# Minibinder design against a ComEA family protein

The target was a ComEA family DNA-binding protein from Microbacteriaceae. Its binding site lay in the C-terminal part of the chain, across two glycine-containing loops and the helices beside them.

Target sequence: MHVVGEVRSPGVVELEPGARVAAAIEAAGGATETAVLAGVNLARVVSDGEQILVPNADQVVAQHPGVAQPLSPGDGRINLNTADAQALETLPRVGPALALRIIEWREANGGFASVDQLLDVSGIGQKTFEQLRESVTV

Starting minibinder, 88 residues: SNYREFVRLEVLNEIDYIMKGDPELLKKNYKEIEKKLKGLSAKDLEEIVKELDKLADKVDKLRGKGVDYKKAMKEIMKIIDKYVKRNQ

The two are predicted to dock like this:
Amino acid sequence: MHVVGEVRSPGVVELEPGARVAAAIEAAGGATETAVLAGVNLARVVSDGEQILVPNADQVVAQHPGVAQPLSPGDGRINLNTADAQALETLPRVGPALALRIIEWREANGGFASVDQLLDVSGIGQKTFEQLRESVTV
Amino acid sequence: SNYREFVRLEVLNEIDYIMKGDPELLKKNYKEIEKKLKGLSAKDLEEIVKELDKLADKVDKLRGKGVDYKKAMKEIMKIIDKYVKRNQ
Repeated sequence: MHVVGEVRSPGVVELEPGARVAAAIEAAGGATETAVLAGVNLARVVSDGEQILVPNADQVVAQHPGVAQPLSPGDGRINLNTADAQALETLPRVGPALALRIIEWREANGGFASVDQLLDVSGIGQKTFEQLRESVTV
Repeated sequence: SNYREFVRLEVLNEIDYIMKGDPELLKKNYKEIEKKLKGLSAKDLEEIVKELDKLADKVDKLRGKGVDYKKAMKEIMKIIDKYVKRNQ
């Protein structure tokens, strides 16, 4: 088992067959104060060779679109590469369909390299881009 | 070119945004909306976007107070139908 992320001793841990994710986290020294355990199914039985990520708040948004996450802790801008559909829908003029199209674009293109790439998303014109550009980051 | 299709998607994005509080009402009307937009020129679609922007501003002022989505859908159809009739 490989435990990474918000644990005190990241690394490979050895567990008995049938062990659950919670045991893997405890074997890695336990979750840190910044861990968001709601992003991890602690009761799940681990698979051999599995990597277990214990996320922080930003990583939960990337892993579980639709998990209730607060506004970004940064300067209040929405990160295009990590935001879920609900976060994207808080943007001006972004509804459910456009939010999904943004996510589909980033998945197809390996992420946004710059905010300007919003112009490459179908249906985002110059006016919509100008309304969004100060509210987003990469 | 793809410009007409791009503007058509802008229209659909605006409608989706306006109706985000009642997605089932939008779903019921979506095929009719697509059919009406199919025959419109890029110029007509651009004008529809401008009118939908104004409607979106009006709806945004009401989102904390209660939006009448049936009225909003009627306004969307009224805007689109104006341009459908012009092309007949």

All structures and binding outcomes here were computed, not measured in experiments.

In the starting model, binder helix 1 ran along the target segments R93 to R101 and S122 to I124, while acidic residues on binder helix 3 met target R93. Each step made one edit to the best design so far and was compared with that design.

1. E10N replaced a glutamate on binder helix 1 that rested against target G123. The variant ranked lower than the starting design and was dropped. It could not be placed on the target with confidence, so its contacts were unknown. Asparagine is shorter and uncharged, and either difference may have mattered.

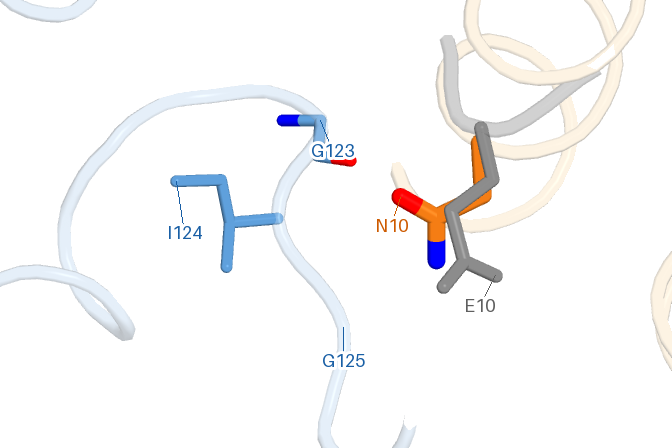
Binder edit E10N, with the old side chain in gray, the new one in orange and target G123, I124 and G125 in blue. Each close-up shows one of several predicted models, with close polar atoms joined by dashes; the discussion ignores those that don't recur across predictions.

2. L9G removed a helix 1 side chain that only grazed target R101, S122 and G123. The edit was predicted to diminish binding, and L9 stayed. No reliable pose emerged. Glycine makes a backbone more flexible, so it may have loosened the helix that supplied most of the binder's contacts.

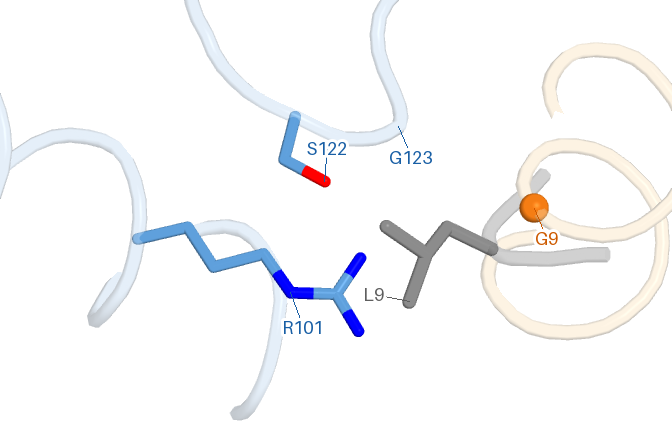
Binder edit L9G beside target R101, S122 and G123.

3. Y17W enlarged the helix 1 aromatic residue lying against target R93 and V94. It scored about level with the starting design and was not adopted. Tryptophan covered the same residues, and binder F6 gained contact with target V121. Either flat ring seemed able to serve this patch.

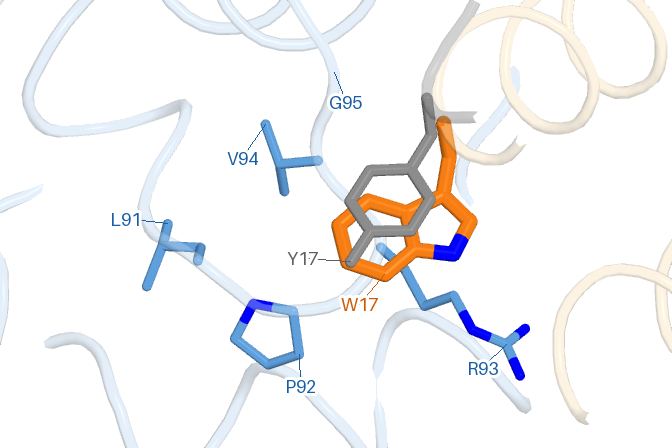
Binder edit Y17W with the target stretch from L91 to G95.

4. L9H put histidine in place of the leucine at the fringe of target R101, S122 and G123. The ranking hardly moved, so leucine was retained. Histidine leaned on R101 and S122 and hydrogen-bonded to S122. An exposed hydrogen bond often just replaces one with water, which might explain why closer contact brought no gain.

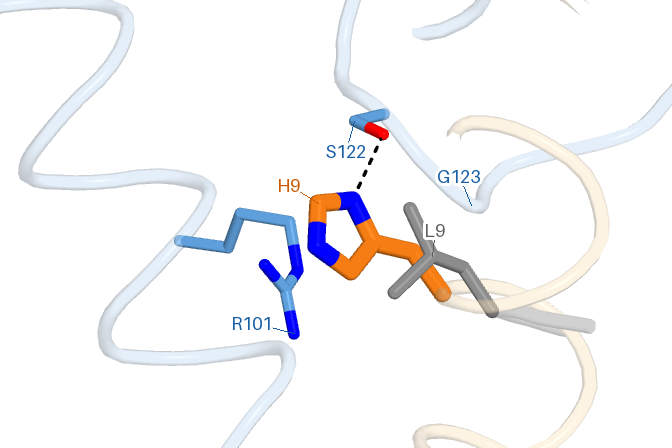
Binder edit L9H near target R101, S122 and G123.

5. D16E lengthened a helix 1 aspartate that touched target G95 and A97 and hydrogen-bonded to the A97 backbone. The result was a poorer predicted binder and was set aside. Its placement was uncertain. Since the charge was unchanged, the extra methylene may have carried the carboxylate past its backbone partner.

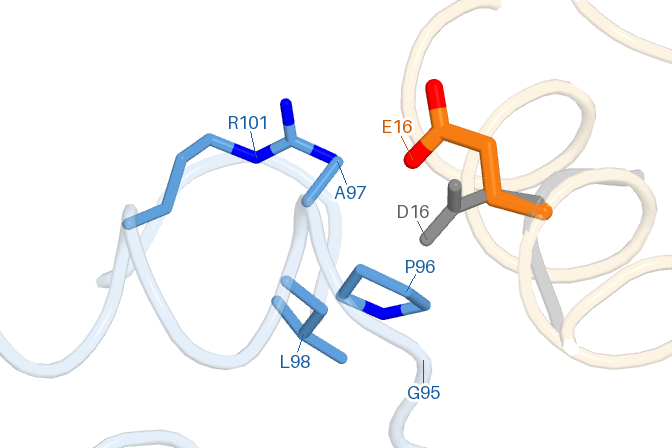
Binder edit D16E facing target G95, P96, A97, L98 and R101.

6. Y17L exchanged the ring on target R93 and V94 for a branched aliphatic side chain. It came out behind in the prediction, leaving Y17 in place. The model gave no dependable arrangement of the complex. As tryptophan had been tolerated, this position probably needed a broad aromatic face, which can lie along an arginine, more than hydrophobicity alone.

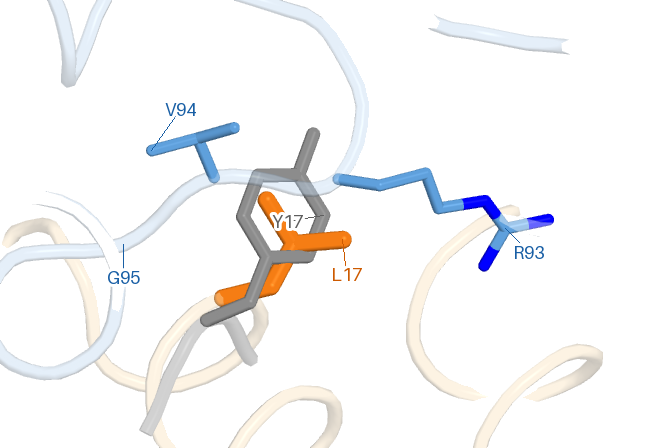
Binder edit Y17L next to target R93, V94 and G95.

7. F6N put a small amide where a helix 1 phenylalanine had covered target S122, G123 and I124. It scored above the starting design and became the best design so far. N6 hydrogen-bonded to the backbone of target G123, while binder E10 eased away from that glycine. The loop's accessible backbone apparently suited a polar partner better than a bulky ring.

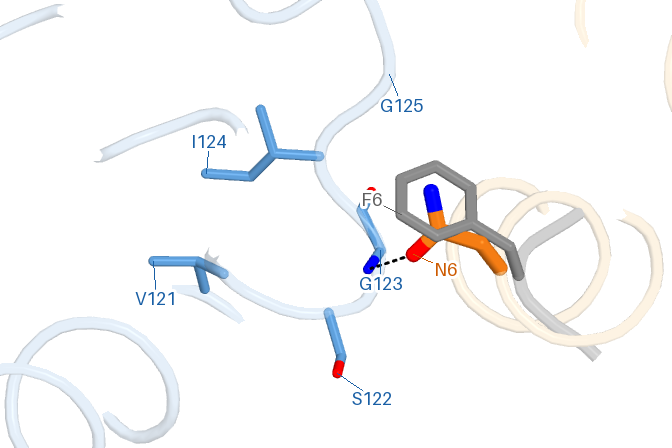
Binder edit F6N alongside target V121 through G125.

8. D60H changed a helix 3 aspartate that, in the F6N design, formed a salt bridge with target R93. The variant ranked lower and was discarded. Histidine made no lasting contact with the target. Being mostly neutral, it probably could not replace the attraction between carboxylate and arginine.

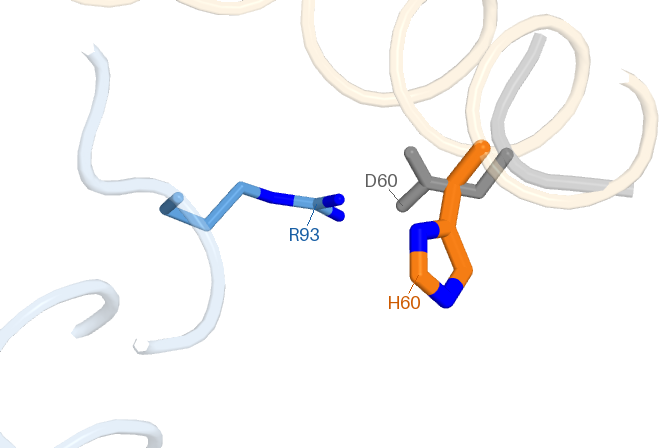
Binder edit D60H opposite target R93.

9. E10D shortened the glutamate, which now only brushed target G123, G125 and T128. It scored far below the best design so far and was not kept. No trustworthy pose was found. Negative charge alone was evidently insufficient, and glutamate's reach or its stronger preference for helices may have counted.

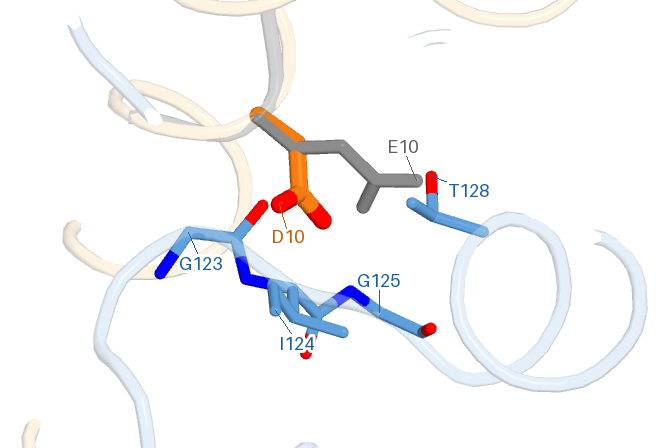
Binder edit E10D, laid onto the earlier design's pose, with target G123, I124, G125 and T128.

10. D16N neutralized the aspartate that sat against target A97 and bonded to its backbone. This was predicted to diminish binding, so D16 remained. Asparagine preserved both the contact and the hydrogen bond. A97 lies near the start of a target helix, where backbone NH groups favor a negative partner, so the lost charge was a plausible cause.

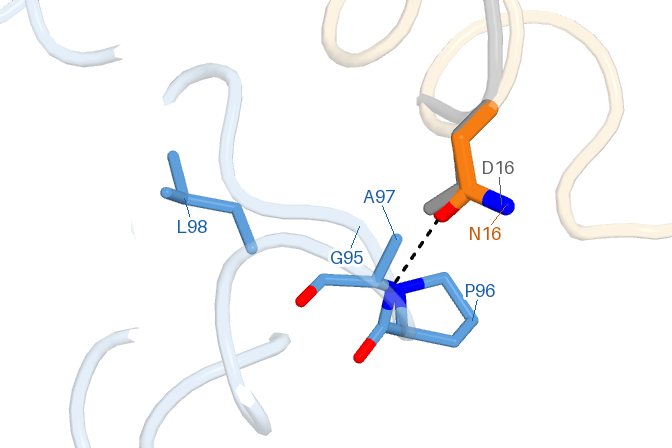
Binder edit D16N by target G95, P96, A97 and L98.

11. E14Q took the charge off a helix 1 glutamate that had paired with target R93 at the start but now only skimmed R93 and T128. It came out ahead in the prediction and was carried forward, giving F6N+E14Q. Q14 remained just as peripheral, although binder E10 settled back onto target G123. The contacts explained little, but less repulsion among the binder's clustered acids was one possibility.

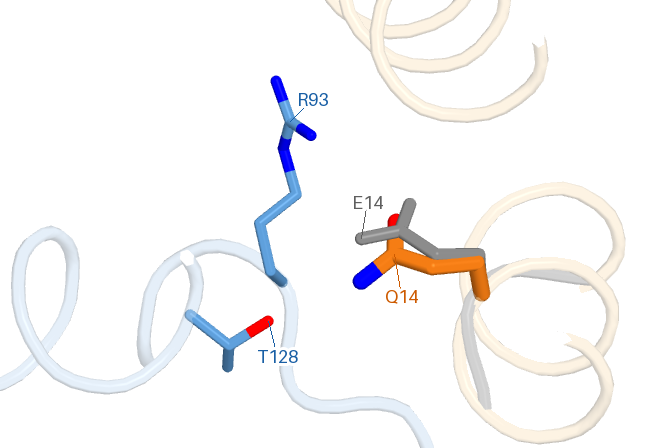
Binder edit E14Q with target R93 and T128.

12. K20L replaced a lysine in a binder loop that made only glancing contact with target E89 and P96. The variant was a much poorer predicted binder and was rejected. Leucine pressed against P96, while binder Y17 lost its contact with target G95. The new hydrophobic contact may have come at the expense of the neighboring tyrosine's fit.

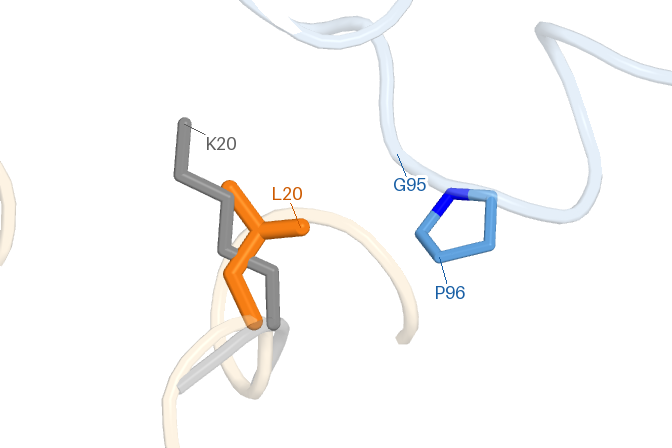
Binder edit K20L near target G95 and P96, with the old binder laid onto the new pose.

13. N6F restored the original phenylalanine in place of the asparagine bonded to the target G123 backbone. It ranked lower, and N6 was kept. The ring spread over target S122 through G125, and binder K20 gained a hydrogen bond to the target E89 backbone. As in step 7, a well-placed polar bond at position 6 seemed worth more than broad packing.

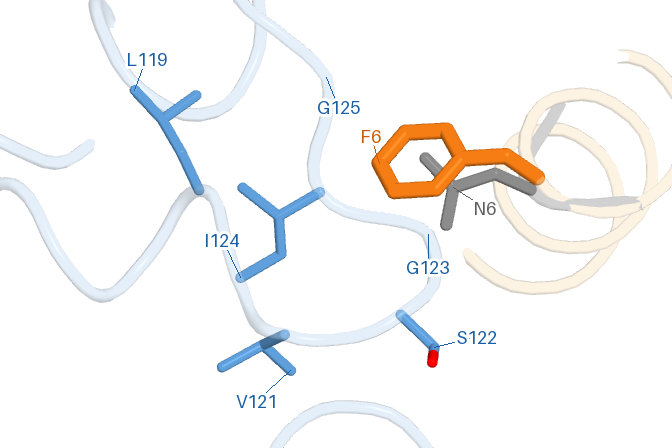
Binder edit N6F beside target L119 and V121 through G125.

14. N13F introduced a ring at a helix 1 asparagine that touched target L98 and hydrogen-bonded to target R101 and the G123 backbone. It was predicted to boost binding, making F6N+E14Q+N13F the best design so far. F13 nestled against target A97, L98, R101 and G123. Covering this partly nonpolar patch probably repaid the loss of the hydrogen bonds.

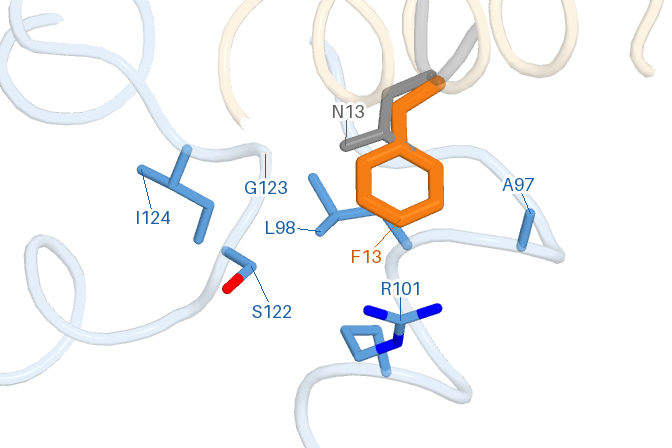
Binder edit N13F among target A97, L98, R101 and S122 through I124.

15. E10K reversed the charge of the glutamate resting on target G123. It came out far behind in the prediction and was dropped. Lysine still touched G123, so packing did not explain the fall. A positive charge may have been unwelcome at a site already bearing target R93, R101 and K127.

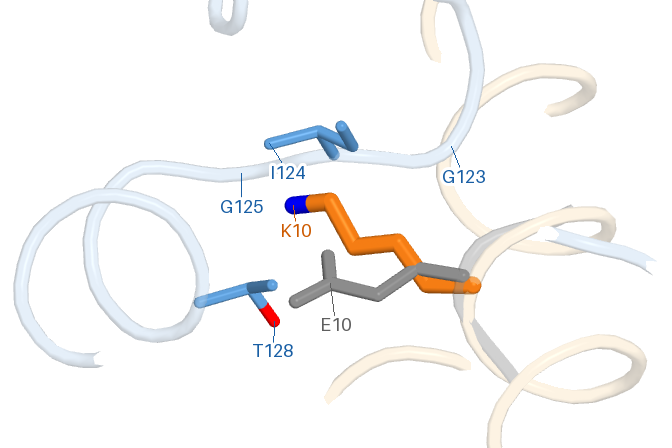
Binder edit E10K next to target G123, I124, G125 and T128.

16. E10P placed proline at the same helix 1 position against target G123. The variant ranked far lower and was not retained. Proline kept that contact, but binder D53 no longer lay against target K127. Lacking a backbone NH, proline may have distorted the helix and disturbed the interface farther away.

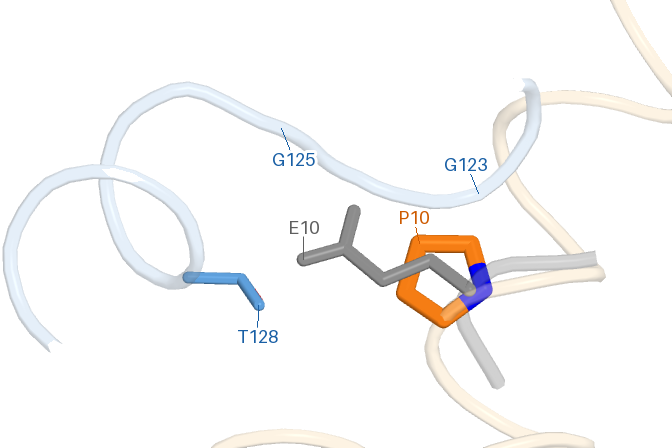
Binder edit E10P with target G123, G125 and T128.

17. D16F swapped the aspartate bonded to the target A97 backbone for a large nonpolar ring. It scored far below the best design so far, and D16 stayed. The binder shifted, bringing F16 against target V36, V60 and A97. Binder L9 met target A38, binder P23 met target V61, and binder E24 approached the like-charged target D58. Losing the backbone anchor probably outweighed the new packing, and the clash of charges may have added to the cost.

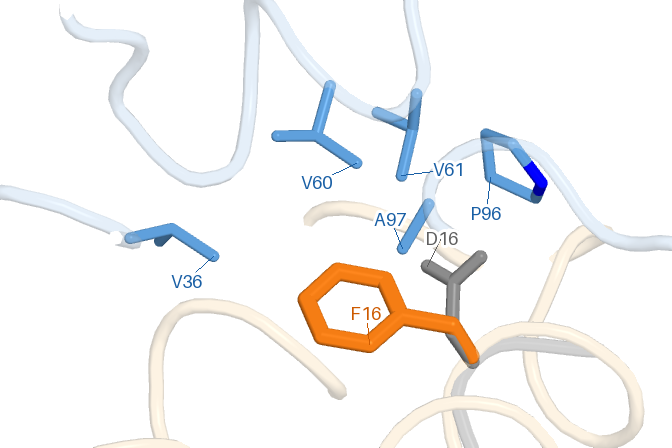
Binder edit D16F with target V36, V60, V61, P96 and A97, the old binder superimposed on the new pose.

18. E10T substituted a short, hydroxyl-bearing residue for the glutamate on target G123. It was a poorer predicted binder and was set aside. Threonine hydrogen-bonded to the G123 backbone, but binder D53 lost its packing against target K127. The bond apparently could not make up for glutamate's combination of length, charge and helix preference.

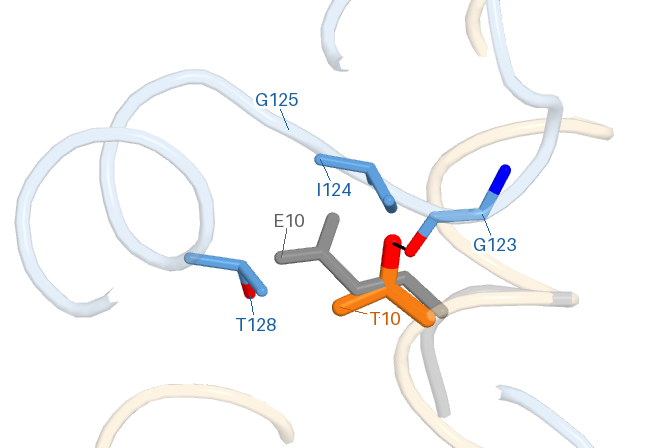
Binder edit E10T facing target G123, I124, G125 and T128.

19. K20Y put tyrosine at the loop lysine that lightly touched target E89 and P96. The prediction was essentially unchanged, so K20 was retained. Tyrosine lay against both residues and hydrogen-bonded to E89, and the binder moved on the target. Its polar tip might explain why it was tolerated where leucine was not.

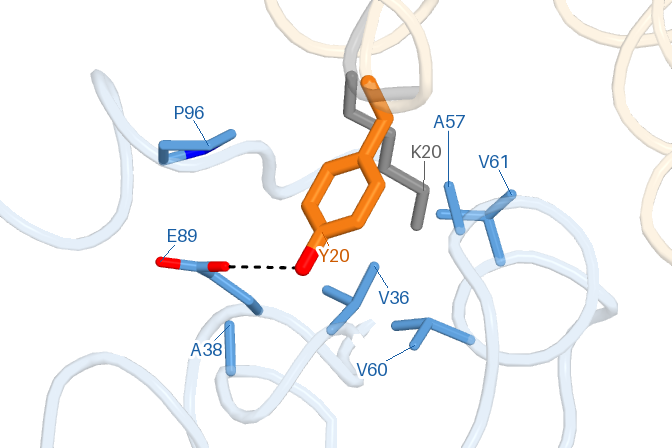
Binder edit K20Y with target E89, P96 and others including V36 and V60, the old binder laid onto the new pose.

## The resulting design

The best design overall was F6N+N13F+E14Q. It ranked far higher than the starting design, and its interface was predicted with confidence.

Final sequence: SNYRENVRLEVLFQIDYIMKGDPELLKKNYKEIEKKLKGLSAKDLEEIVKELDKLADKVDKLRGKGVDYKKAMKEIMKIIDKYVKRNQ

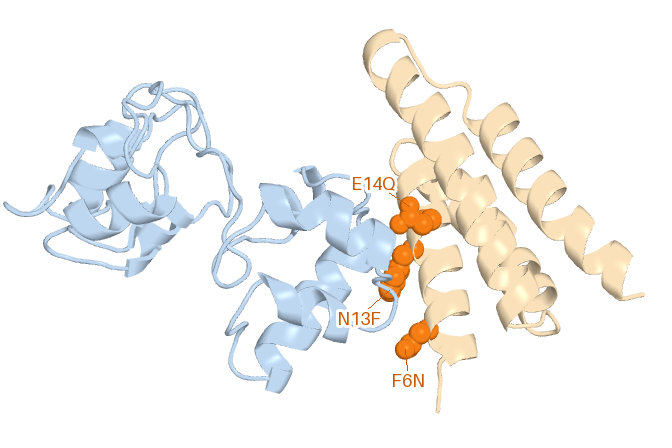
The whole final complex, with the target in pale blue, the binder in pale orange and the side chains changed from the start as orange spheres.

## What the predictions favored

Binder helix 1 carried much of the modelled interface through positions 13, 16 and 17. The predictions favored phenylalanine at 13, against target A97, L98, R101 and G123. They favored a short acid at 16, bonded to the target A97 backbone, and an aromatic ring at 17, where tyrosine covered target R93 to G95 and tryptophan did about as well.

Along the target loop around G123, the preferred binder residues were asparagine at 6 and glutamate at 10, which outranked every replacement tried despite its modest contact. Leucine and histidine both served at 9, and neutral glutamine was preferred to glutamate at 14. On binder helix 3, D53, D57 and D60 formed salt bridges with target R93, A56 rested against it, and D53 also paired with target K127. Of these, only D60 was tested, and its acid was favored.

The edits to avoid, on these predictions, were glycine at 9, proline or a positive charge at 10, a longer or neutral residue at 16, and leucine at 17 or 20. Extra contacts alone were a poor guide: exchanging asparagine for phenylalanine improved predicted binding at 13, over a partly nonpolar patch, but diminished it at 6, over loop backbone.